Engineer: The target is a DUF1828 domain-containing protein from Agrilactobacillus fermenti: MKTVTNRRNSLGRLQHEYQKVDPQMFAFDVDTAICTLRSHQTIYLSLSGRRASLTDAGYTLSSFEYSMFDETQKQLLTEVLNQTGVEMDPDYEFHKDTQLDEIDQELENMAIVIRMVKQIQYHNDH

The starting nanobody, numbered sequentially along its chain, is: QVQLVESGGGSVQAGGSLRLSCAASGNTRVPLVMGWFRQGPGKEREGVASIKTPTGIQYYTDSVKGRFTISQDNAKNTIYLQMNSLKPEDTAMYFCAGAFHSSRGRLNPENYNYWGRGTQVTVSS

Here is the predicted structure of the unmutated complex.
């Protein structure tokens, strides 16, 4: 991973739209639509020292909602995390380290996980 | 850039209470995690308590559990540390810190990007 500096004002042209919201943070509005439901999710890129990482800031899944997943639903989530390399921390925040030249791909990996979670949540609410 | 300003430090007798405040300003976004750290004489800076600002999830070091409470006021972009049942061992410079990645370093100072100047807490026996 390249060393990242706080002097960046822009990440350059990316496929995903973004805003700089702090010297070390960018916000992406990512399409997470499922079936007929429109859905968007803010995903944050943080730059800290030598590290760049993406996070949903814990807005997708609560501990209560996860507790309502059955075993099949938990297995589906585990499989999609494994396939995308996205990590879920003990507080159900989704995150992944990235390199600056892979931001678009890793945003799509995050979106894949988020769509799976939203599909499960929709199913459980109906 | 985020600026963090602590207040509320002071001197108190053992068994007493103090409330620290940390106001975040200078940017339109509050850090994703904020916390309190302390450094006693000749010691390394250690984590005391932290909070994930979007969700309110809190973390505490063992030595302060049950005595200290971290909280936030999102309307004022401020976090607090209520310190009850203070002991001489709590004497330290207390620092507010913030970071824009909340998944790591909950109480590890190396993972925090922004730091206040600190406020002194002194607990007399």
């Amino acid at each position: 991973m390249k060393t990242v500096t706080n002097r960046r004002n822009s990440l350059g042209r990316l496929q995903h739209e973004y805003q700089k919201v702090d010297p070390q943070m960018f916000a992406f509005d990512v399409d997470t639509a499922i079936c007929t439901l429109r859905s968007h999710q803010t995903i944050y890129l943080s730059l800290s020292g030598r590290r760049a990482s993406l996070t949903d800031a814990g807005y997708t899944l609560s501990s209560f909602e996860y507790s309502m997943f059955d075993e099949t639903q938990k297995q589906l989530l585990t499989e999609v995390l494994n396939q995308t390399g996205v990590e879920m921390d003990p507080d159900y925040e989704f995150h992944k380290d990235t390199q600056l030249d892979e931001i678009d791909q890793e945003l799509e990996n995050m979106a894949i996980v988020i769509r799976m979670v939203k599909q499960i949540q929709y199913h459980n609410d109906h | 850039q985020v600026q963090l300003v602590e207040s509320g430090g002071g001197s108190v007798q053992a068994g007493g209470s103090l409330r620290l405040s940390c106001a975040a300003s200078g940017n339109t976004r509050v850090p994703l995690v904020m916390g309190w750290f302390r450094q006693g004489p000749g010691k390394e800076r250690e984590g005391v308590a932290s909070i994930k600002t979007p969700t309110g999830i809190q973390y505490y070091t063992d030595s302060v559990k049950g005595r200290f409470t971290i909280s936030q006021d999102n309307a004022k972009n401020t976090i607090y540390l209520q310190m009850n049942s203070l002991k001489p061992e709590d004497t330290a410079m207390y620092f507010c810190a913030g970071a824009f990645h909340s998944s790591r370093g909950r109480l590890n100072p190396e993972n925090y990007n922004y730091w206040g100047r600190g406020t002194q807490v002194t607990v007399s026996s």

Analyst: All structures and outcomes here are computed predictions, not measurements.

Engineer: The first candidate is Tyr59Phe + Arg104Tyr. In the binder's CDR2, Tyr59 hydrogen-bonds to target Asp91. In CDR3, Arg104 forms a salt bridge with target Asp97 but also lies against the like-charged Arg51. What happens?

Analyst: It ranks worse, so the starting design remains the parent. No reliable binding mode emerges. Losing a hydroxyl and a positive charge, each paired with a target carboxylate, may outweigh any relief from repulsion, though their effects can't be separated.

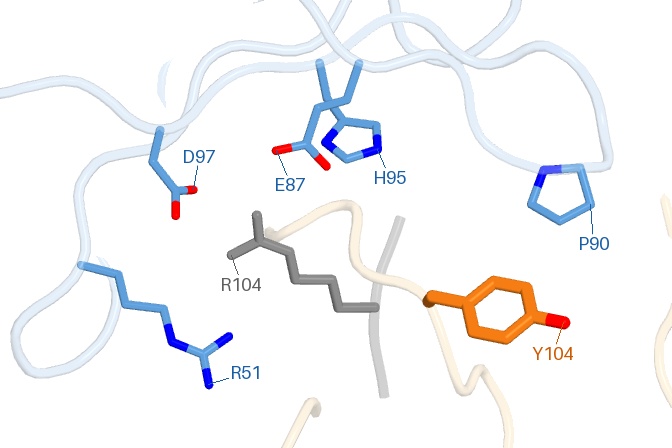
Arg104Tyr near target Arg51, His95 and Asp97, with the old side chain gray, the new one orange and target residues blue. Here and below, any dashes link polar atoms that lie close in one sampled model; the text counts only contacts that most of the models share.

Engineer: What about Pro54Val? That CDR2 proline rests against the target's Ala57 and Tyr59.

Analyst: It ranks far better and becomes the parent. Valine keeps the same partners, while binder Leu32 gains contact with target Tyr44. Perhaps a small branched side chain without proline's backbone constraint lets the loops settle more snugly on this hydrophobic patch.

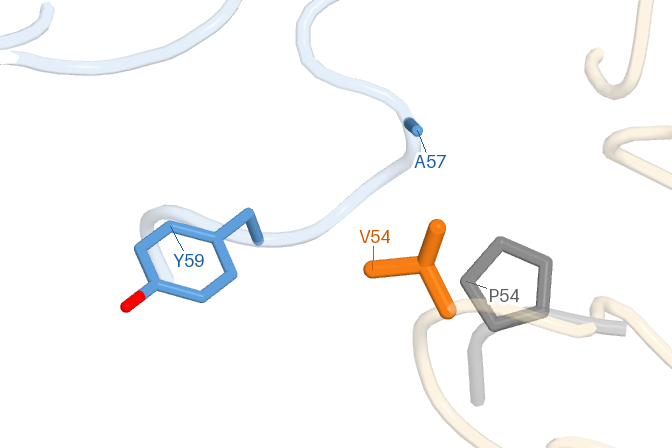
Pro54Val beside target Ala57 and Tyr59.

Engineer: Next is Phe100Arg + Ser103Tyr + Asn111Tyr, all in CDR3. Phe100 lies against target Asp22 and Met25, Ser103 against His95, and Asn111 has no lasting partner.

Analyst: The ranking is essentially unchanged, and the parent stays. Arg100 forms a salt bridge with target Asp22 and a hydrogen bond to Gln24. Tyr103 hydrogen-bonds to target Ser53 and spreads over Thr55, Glu93 and His95, while Tyr111 stays unengaged. Binder Asn27 loses its hydrogen bond to Asp22, so gains and losses may cancel.

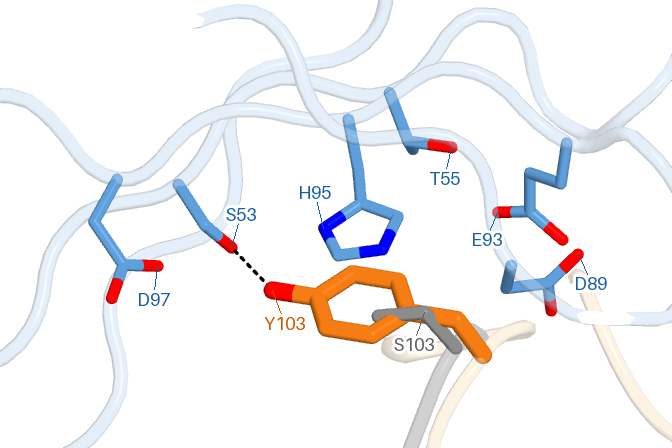
Ser103Tyr among target Ser53, Thr55, Glu93 and His95.

Engineer: And Thr28Ile, in CDR1? The threonine only grazes target Val21.

Analyst: No real change in affinity is expected, and it isn't kept. Ile28 leans on Val21, and their backbones share a hydrogen bond, but this added contact apparently contributes little.

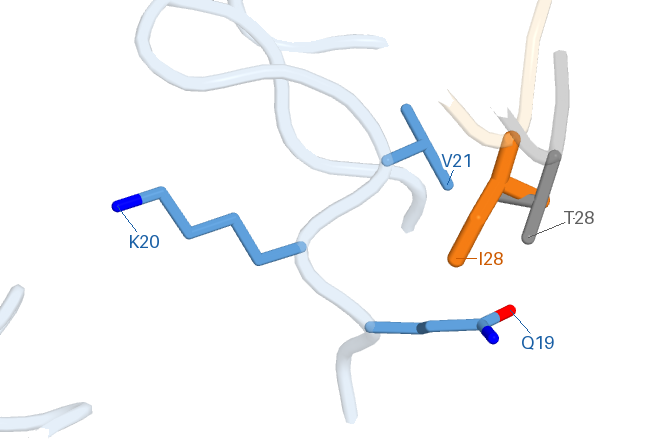
Thr28Ile near target Gln19, Lys20 and Val21.

Engineer: How does Phe100Arg + Ser102Ala fare? Phe100 covers target Asp22 and Met25, and Ser102, also in CDR3, hydrogen-bonds to Glu93.

Analyst: The pair is predicted to destabilize the complex and is dropped. Arg100 now hydrogen-bonds to target Gln24, Ser46 and the Leu47 backbone, while Ala102 hardly reaches Glu93. Since Phe100Arg also appeared in a neutral candidate, the missing serine hydroxyl is a plausible cause, but it isn't isolated.

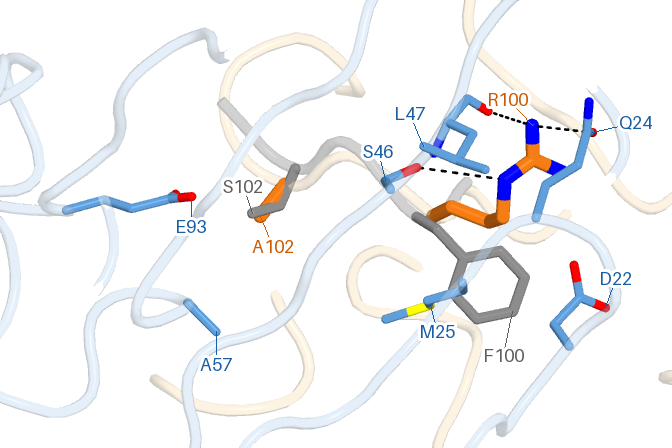
Phe100Arg + Ser102Ala with target Gln24, Met25, Ser46, Leu47 and Glu93.

Engineer: Consider Asn113Gln in CDR3. In the parent, Asn113 just brushes target Gln24 and Ser48.

Analyst: It ranks about level with the parent, which stays. The longer amide makes a hydrogen bond to Gln24, but such a bond may do little more than replace one with water.

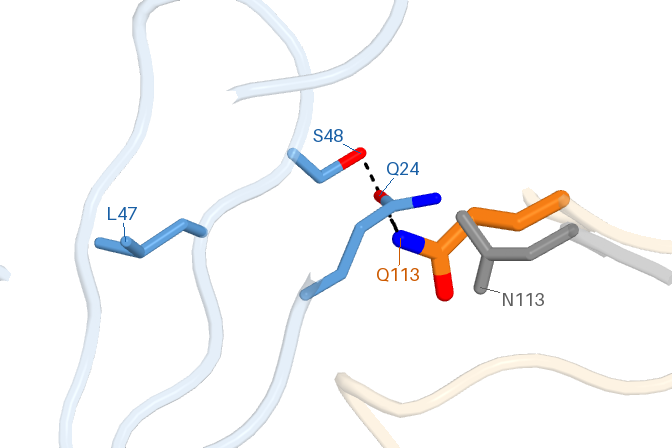
Asn113Gln near target Gln24, Leu47 and Ser48.

Engineer: Now Val54Leu + Tyr114His. Val54 sits against target Ala57 and Tyr59, while Tyr114 in CDR3 touches and hydrogen-bonds to Asp22.

Analyst: This is expected to reduce affinity sharply, and it is discarded. The model can't place the binder with confidence. Leucine may be too long for valine's spot, or histidine too short to reach Asp22, and either could account for the drop.

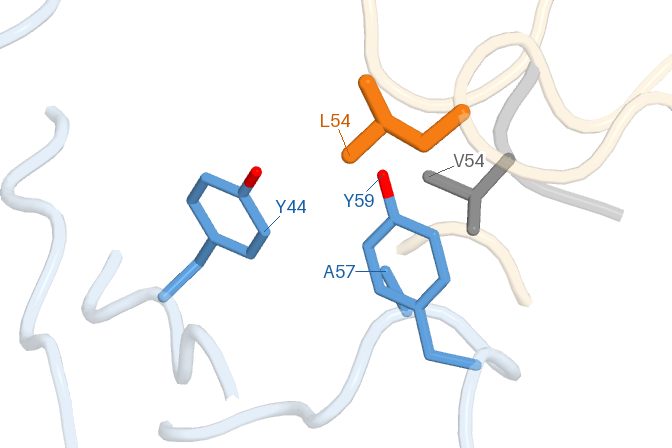
Val54Leu near target Tyr44, Ala57 and Tyr59.

Engineer: What of Leu32Thr + Arg106Glu? Leu32 in CDR1 nestles among target Met25, Tyr44 and Ala57, and Arg106 in CDR3 forms a salt bridge with Asp91.

Analyst: It ranks far worse, without a dependable pose, so the parent stands. Threonine offers less hydrophobic surface, and glutamate would bring negative charge toward the target's acidic cluster of Asp89, Asp91 and Glu93. Both are plausible liabilities.

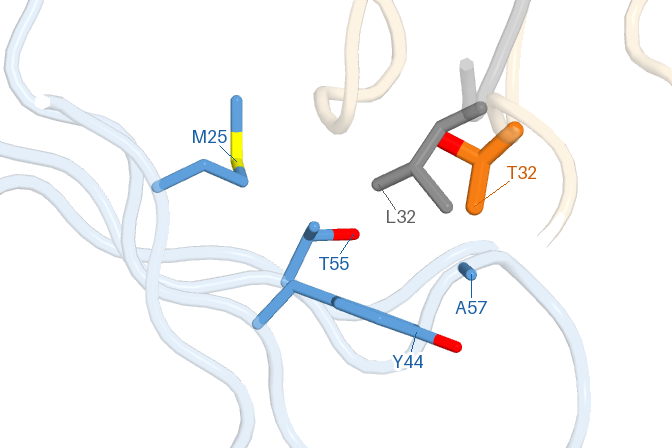
Leu32Thr with target Met25, Tyr44, Thr55 and Ala57.

Engineer: Then comes Arg29Pro + Ser102Lys + Tyr114Gly. Arg29 in CDR1 lies along target Val21, Met25 and Tyr44, hydrogen-bonding to that tyrosine. Ser102 hydrogen-bonds to target Glu93, and Tyr114 to Asp22.

Analyst: A large destabilization of the complex is predicted, and none is kept. The binder's placement becomes uncertain. Proline and glycine remove side chains that reached the target, and lysine may not fit serine's space, but the blame can't be divided.

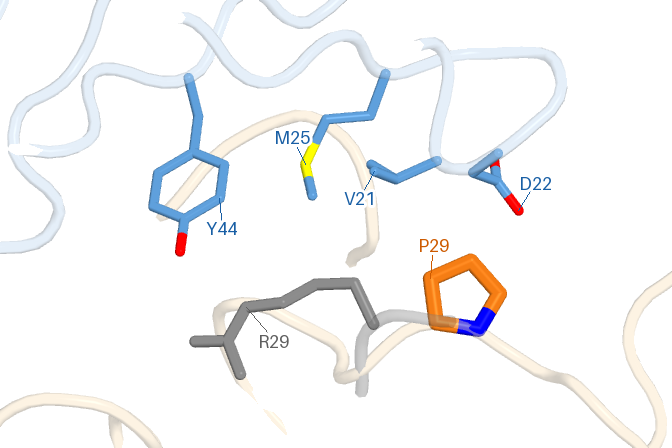
Arg29Pro, with the variant laid onto the parent's pose, near target Val21, Asp22, Met25 and Tyr44.

Engineer: How about His101Leu + Ser103Tyr in CDR3? His101 makes only glancing contact with target Ser46 and Ser48, and Ser103 touches His95.

Analyst: Together they are expected to enhance affinity, and this becomes the parent. Leu101 settles against target Ser46, Ser48 and Arg51. Tyr103 hydrogen-bonds to Ser53 and Asp97 and covers Asp89 and His95, while binder Phe100 gains a backbone hydrogen bond to Ser46. Fuller coverage of the target's strands probably helps, though neither mutation earns the credit alone.

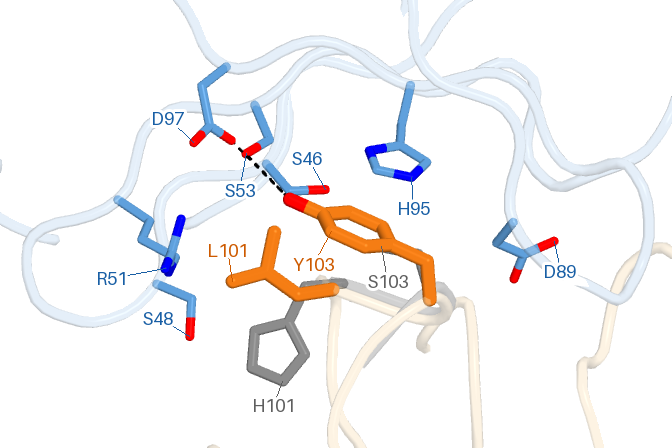
His101Leu + Ser103Tyr with target Ser46, Ser48, Arg51, Ser53, His95 and Asp97.

Engineer: What does Val30Ser do? This CDR1 valine is only marginally in contact with target Met25.

Analyst: Predicted stability stays much the same, and the parent is retained. Ser30 finds no steady partner, and the valine probably had little to lose.

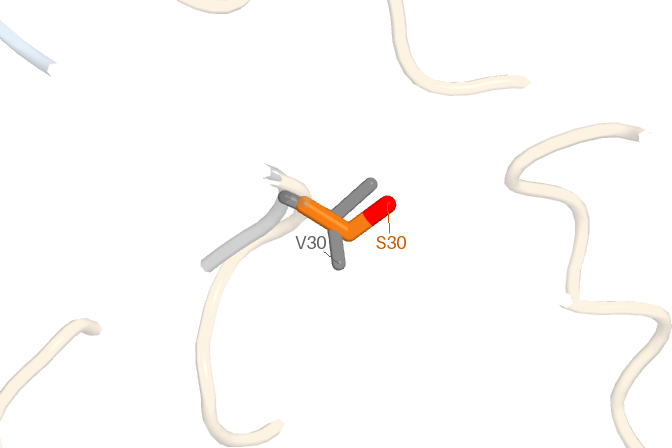
Val30Ser, with no target residue close enough to be drawn.

Engineer: And Val30Ser + Pro31Leu + Ala99Gly? Val30 skims target Met25, while neither Pro31 in CDR1 nor Ala99 in CDR3 has a stable target contact.

Analyst: That combination is predicted to stabilize the complex, so it is the new parent. Leu31 and Gly99 remain unengaged, but Ser30 now meets target Asp22 and Met25. Binder Arg29 gains a hydrogen bond to target Gln19, while Asn27 and Phe100 lose theirs to Asp22 and Ser46. Since Val30Ser alone was neutral, the other mutations seem to matter, perhaps by letting the loops rearrange. The contacts alone don't explain the gain.

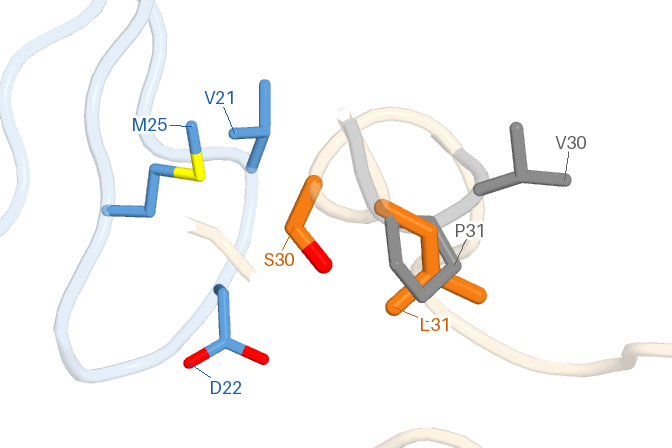
Val30Ser + Pro31Leu, with the old binder laid onto the new pose, near target Val21, Asp22 and Met25.

Engineer: Next, Leu32Val. The leucine still sits among target Met25, Tyr44 and Ala57.

Analyst: The candidate ranks worse, so leucine stays. Valine touches the same residues, but binder Ser30 loses contact with target Asp22, and Asn27 picks up a hydrogen bond to the Val21 backbone. The shorter side chain probably fills the patch less well and shifts CDR1.

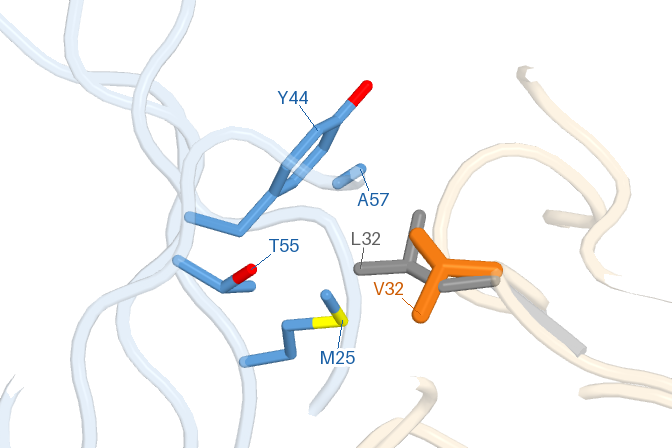
Leu32Val among target Met25, Tyr44, Thr55 and Ala57.

Engineer: What about Tyr103Phe + Asn108Lys in CDR3? Tyr103 hydrogen-bonds to target Ser53 and Asp97 and lies across Thr55, Asp89, Glu93 and His95. Asn108 has no regular partner.

Analyst: Expected affinity is about the same, and the parent carries on. Phe103 gives up the hydrogen bonds but covers much the same surface, and Lys108 engages nothing consistently. Either the hydroxyl matters little or the lysine offsets its loss.

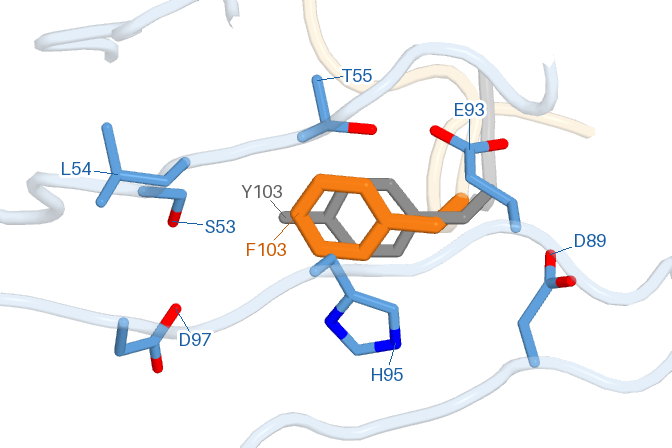
Tyr103Phe over target Ser53, Thr55, Asp89, Glu93, His95 and Asp97.

Engineer: And Tyr103Phe by itself, removing the hydroxyl that bonds to target Ser53 and Asp97?

Analyst: It also ranks alongside the parent, and tyrosine is kept. The ring still spans target Ser53, Thr55, Asp89, Glu93 and His95. No help from lysine is needed, which suggests that this position contributes mainly through its aromatic surface.

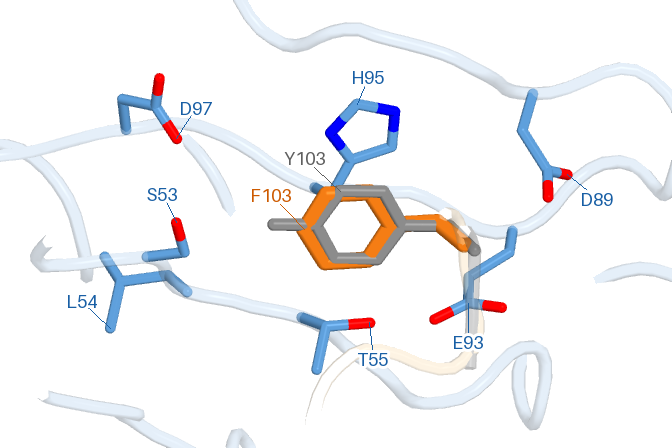
Tyr103Phe near target Ser53, Thr55, His95 and Asp97.

Engineer: How does Ser102Arg + Arg104Lys do? Ser102 hydrogen-bonds to target Glu93, and Arg104 pairs with Asp97 while lying close to Arg51.

Analyst: A steep reduction in affinity is expected, so both are rejected. Arg102 ends up near the target's positively charged Arg51, Lys104 holds no steady contact, and binder Tyr103 loses its hydrogen bond to Ser53 and its contact with Thr55. Repulsion, crowding and the lost salt bridge could all contribute.

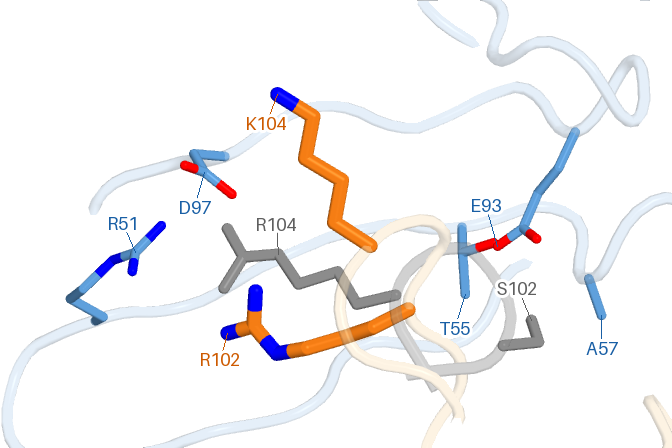
Ser102Arg + Arg104Lys near target Arg51, Glu93 and Asp97.

Engineer: Which design is best overall?

Analyst: The one carrying Val30Ser + Pro31Leu + Pro54Val + Ala99Gly + His101Leu + Ser103Tyr. It ranks far better than the start, with a confidently predicted interface. Its sequence is: QVQLVESGGGSVQAGGSLRLSCAASGNTRSLLVMGWFRQGPGKEREGVASIKTVTGIQYYTDSVKGRFTISQDNAKNTIYLQMNSLKPEDTAMYFCAGGFLSYRGRLNPENYNYWGRGTQVTVSS

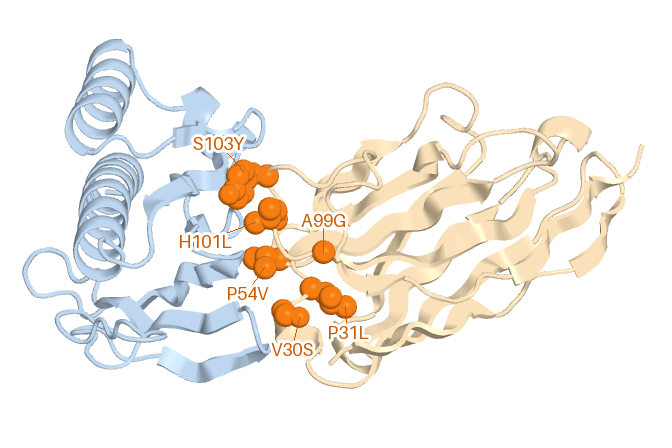
The whole final complex, with the target pale blue, the binder pale orange and side chains that differ from the start as orange spheres.

Engineer: So what does this target want from a binder?

Analyst: The predictions favor well-fitted hydrophobic side chains on the target's Met25, Tyr44, Ala57 and Tyr59. On the binder, that means valine over proline at 54 and leucine over valine at 32, with Phe100 also covering Met25. An aromatic ring at 103, tyrosine or phenylalanine, suits the strands around target Thr55 and His95. It arrived together with Leu101, which is not among the final design's steady contacts.

The target's acidic residues appear to want positive charges and hydroxyls. Binder Lys52 pairs with Asp89, Asp91 and Glu93, Arg106 and Tyr59 with Asp91, Ser102 with Glu93, Arg104 with Asp97, and Tyr114 with Asp22. Every candidate that altered one of these ranked worse, though always with several mutations at once, and Lys52 was never varied.

The predictions argue against shortening Leu32 and, less certainly, against lengthening Val54, placing long basic side chains at 102 near target Arg51, or facing the acidic cluster with glutamate. Extra contacts at binder 28 and 113 bring no predicted gain, whereas residues off the interface, such as 31 and 99, may help by shaping the loops.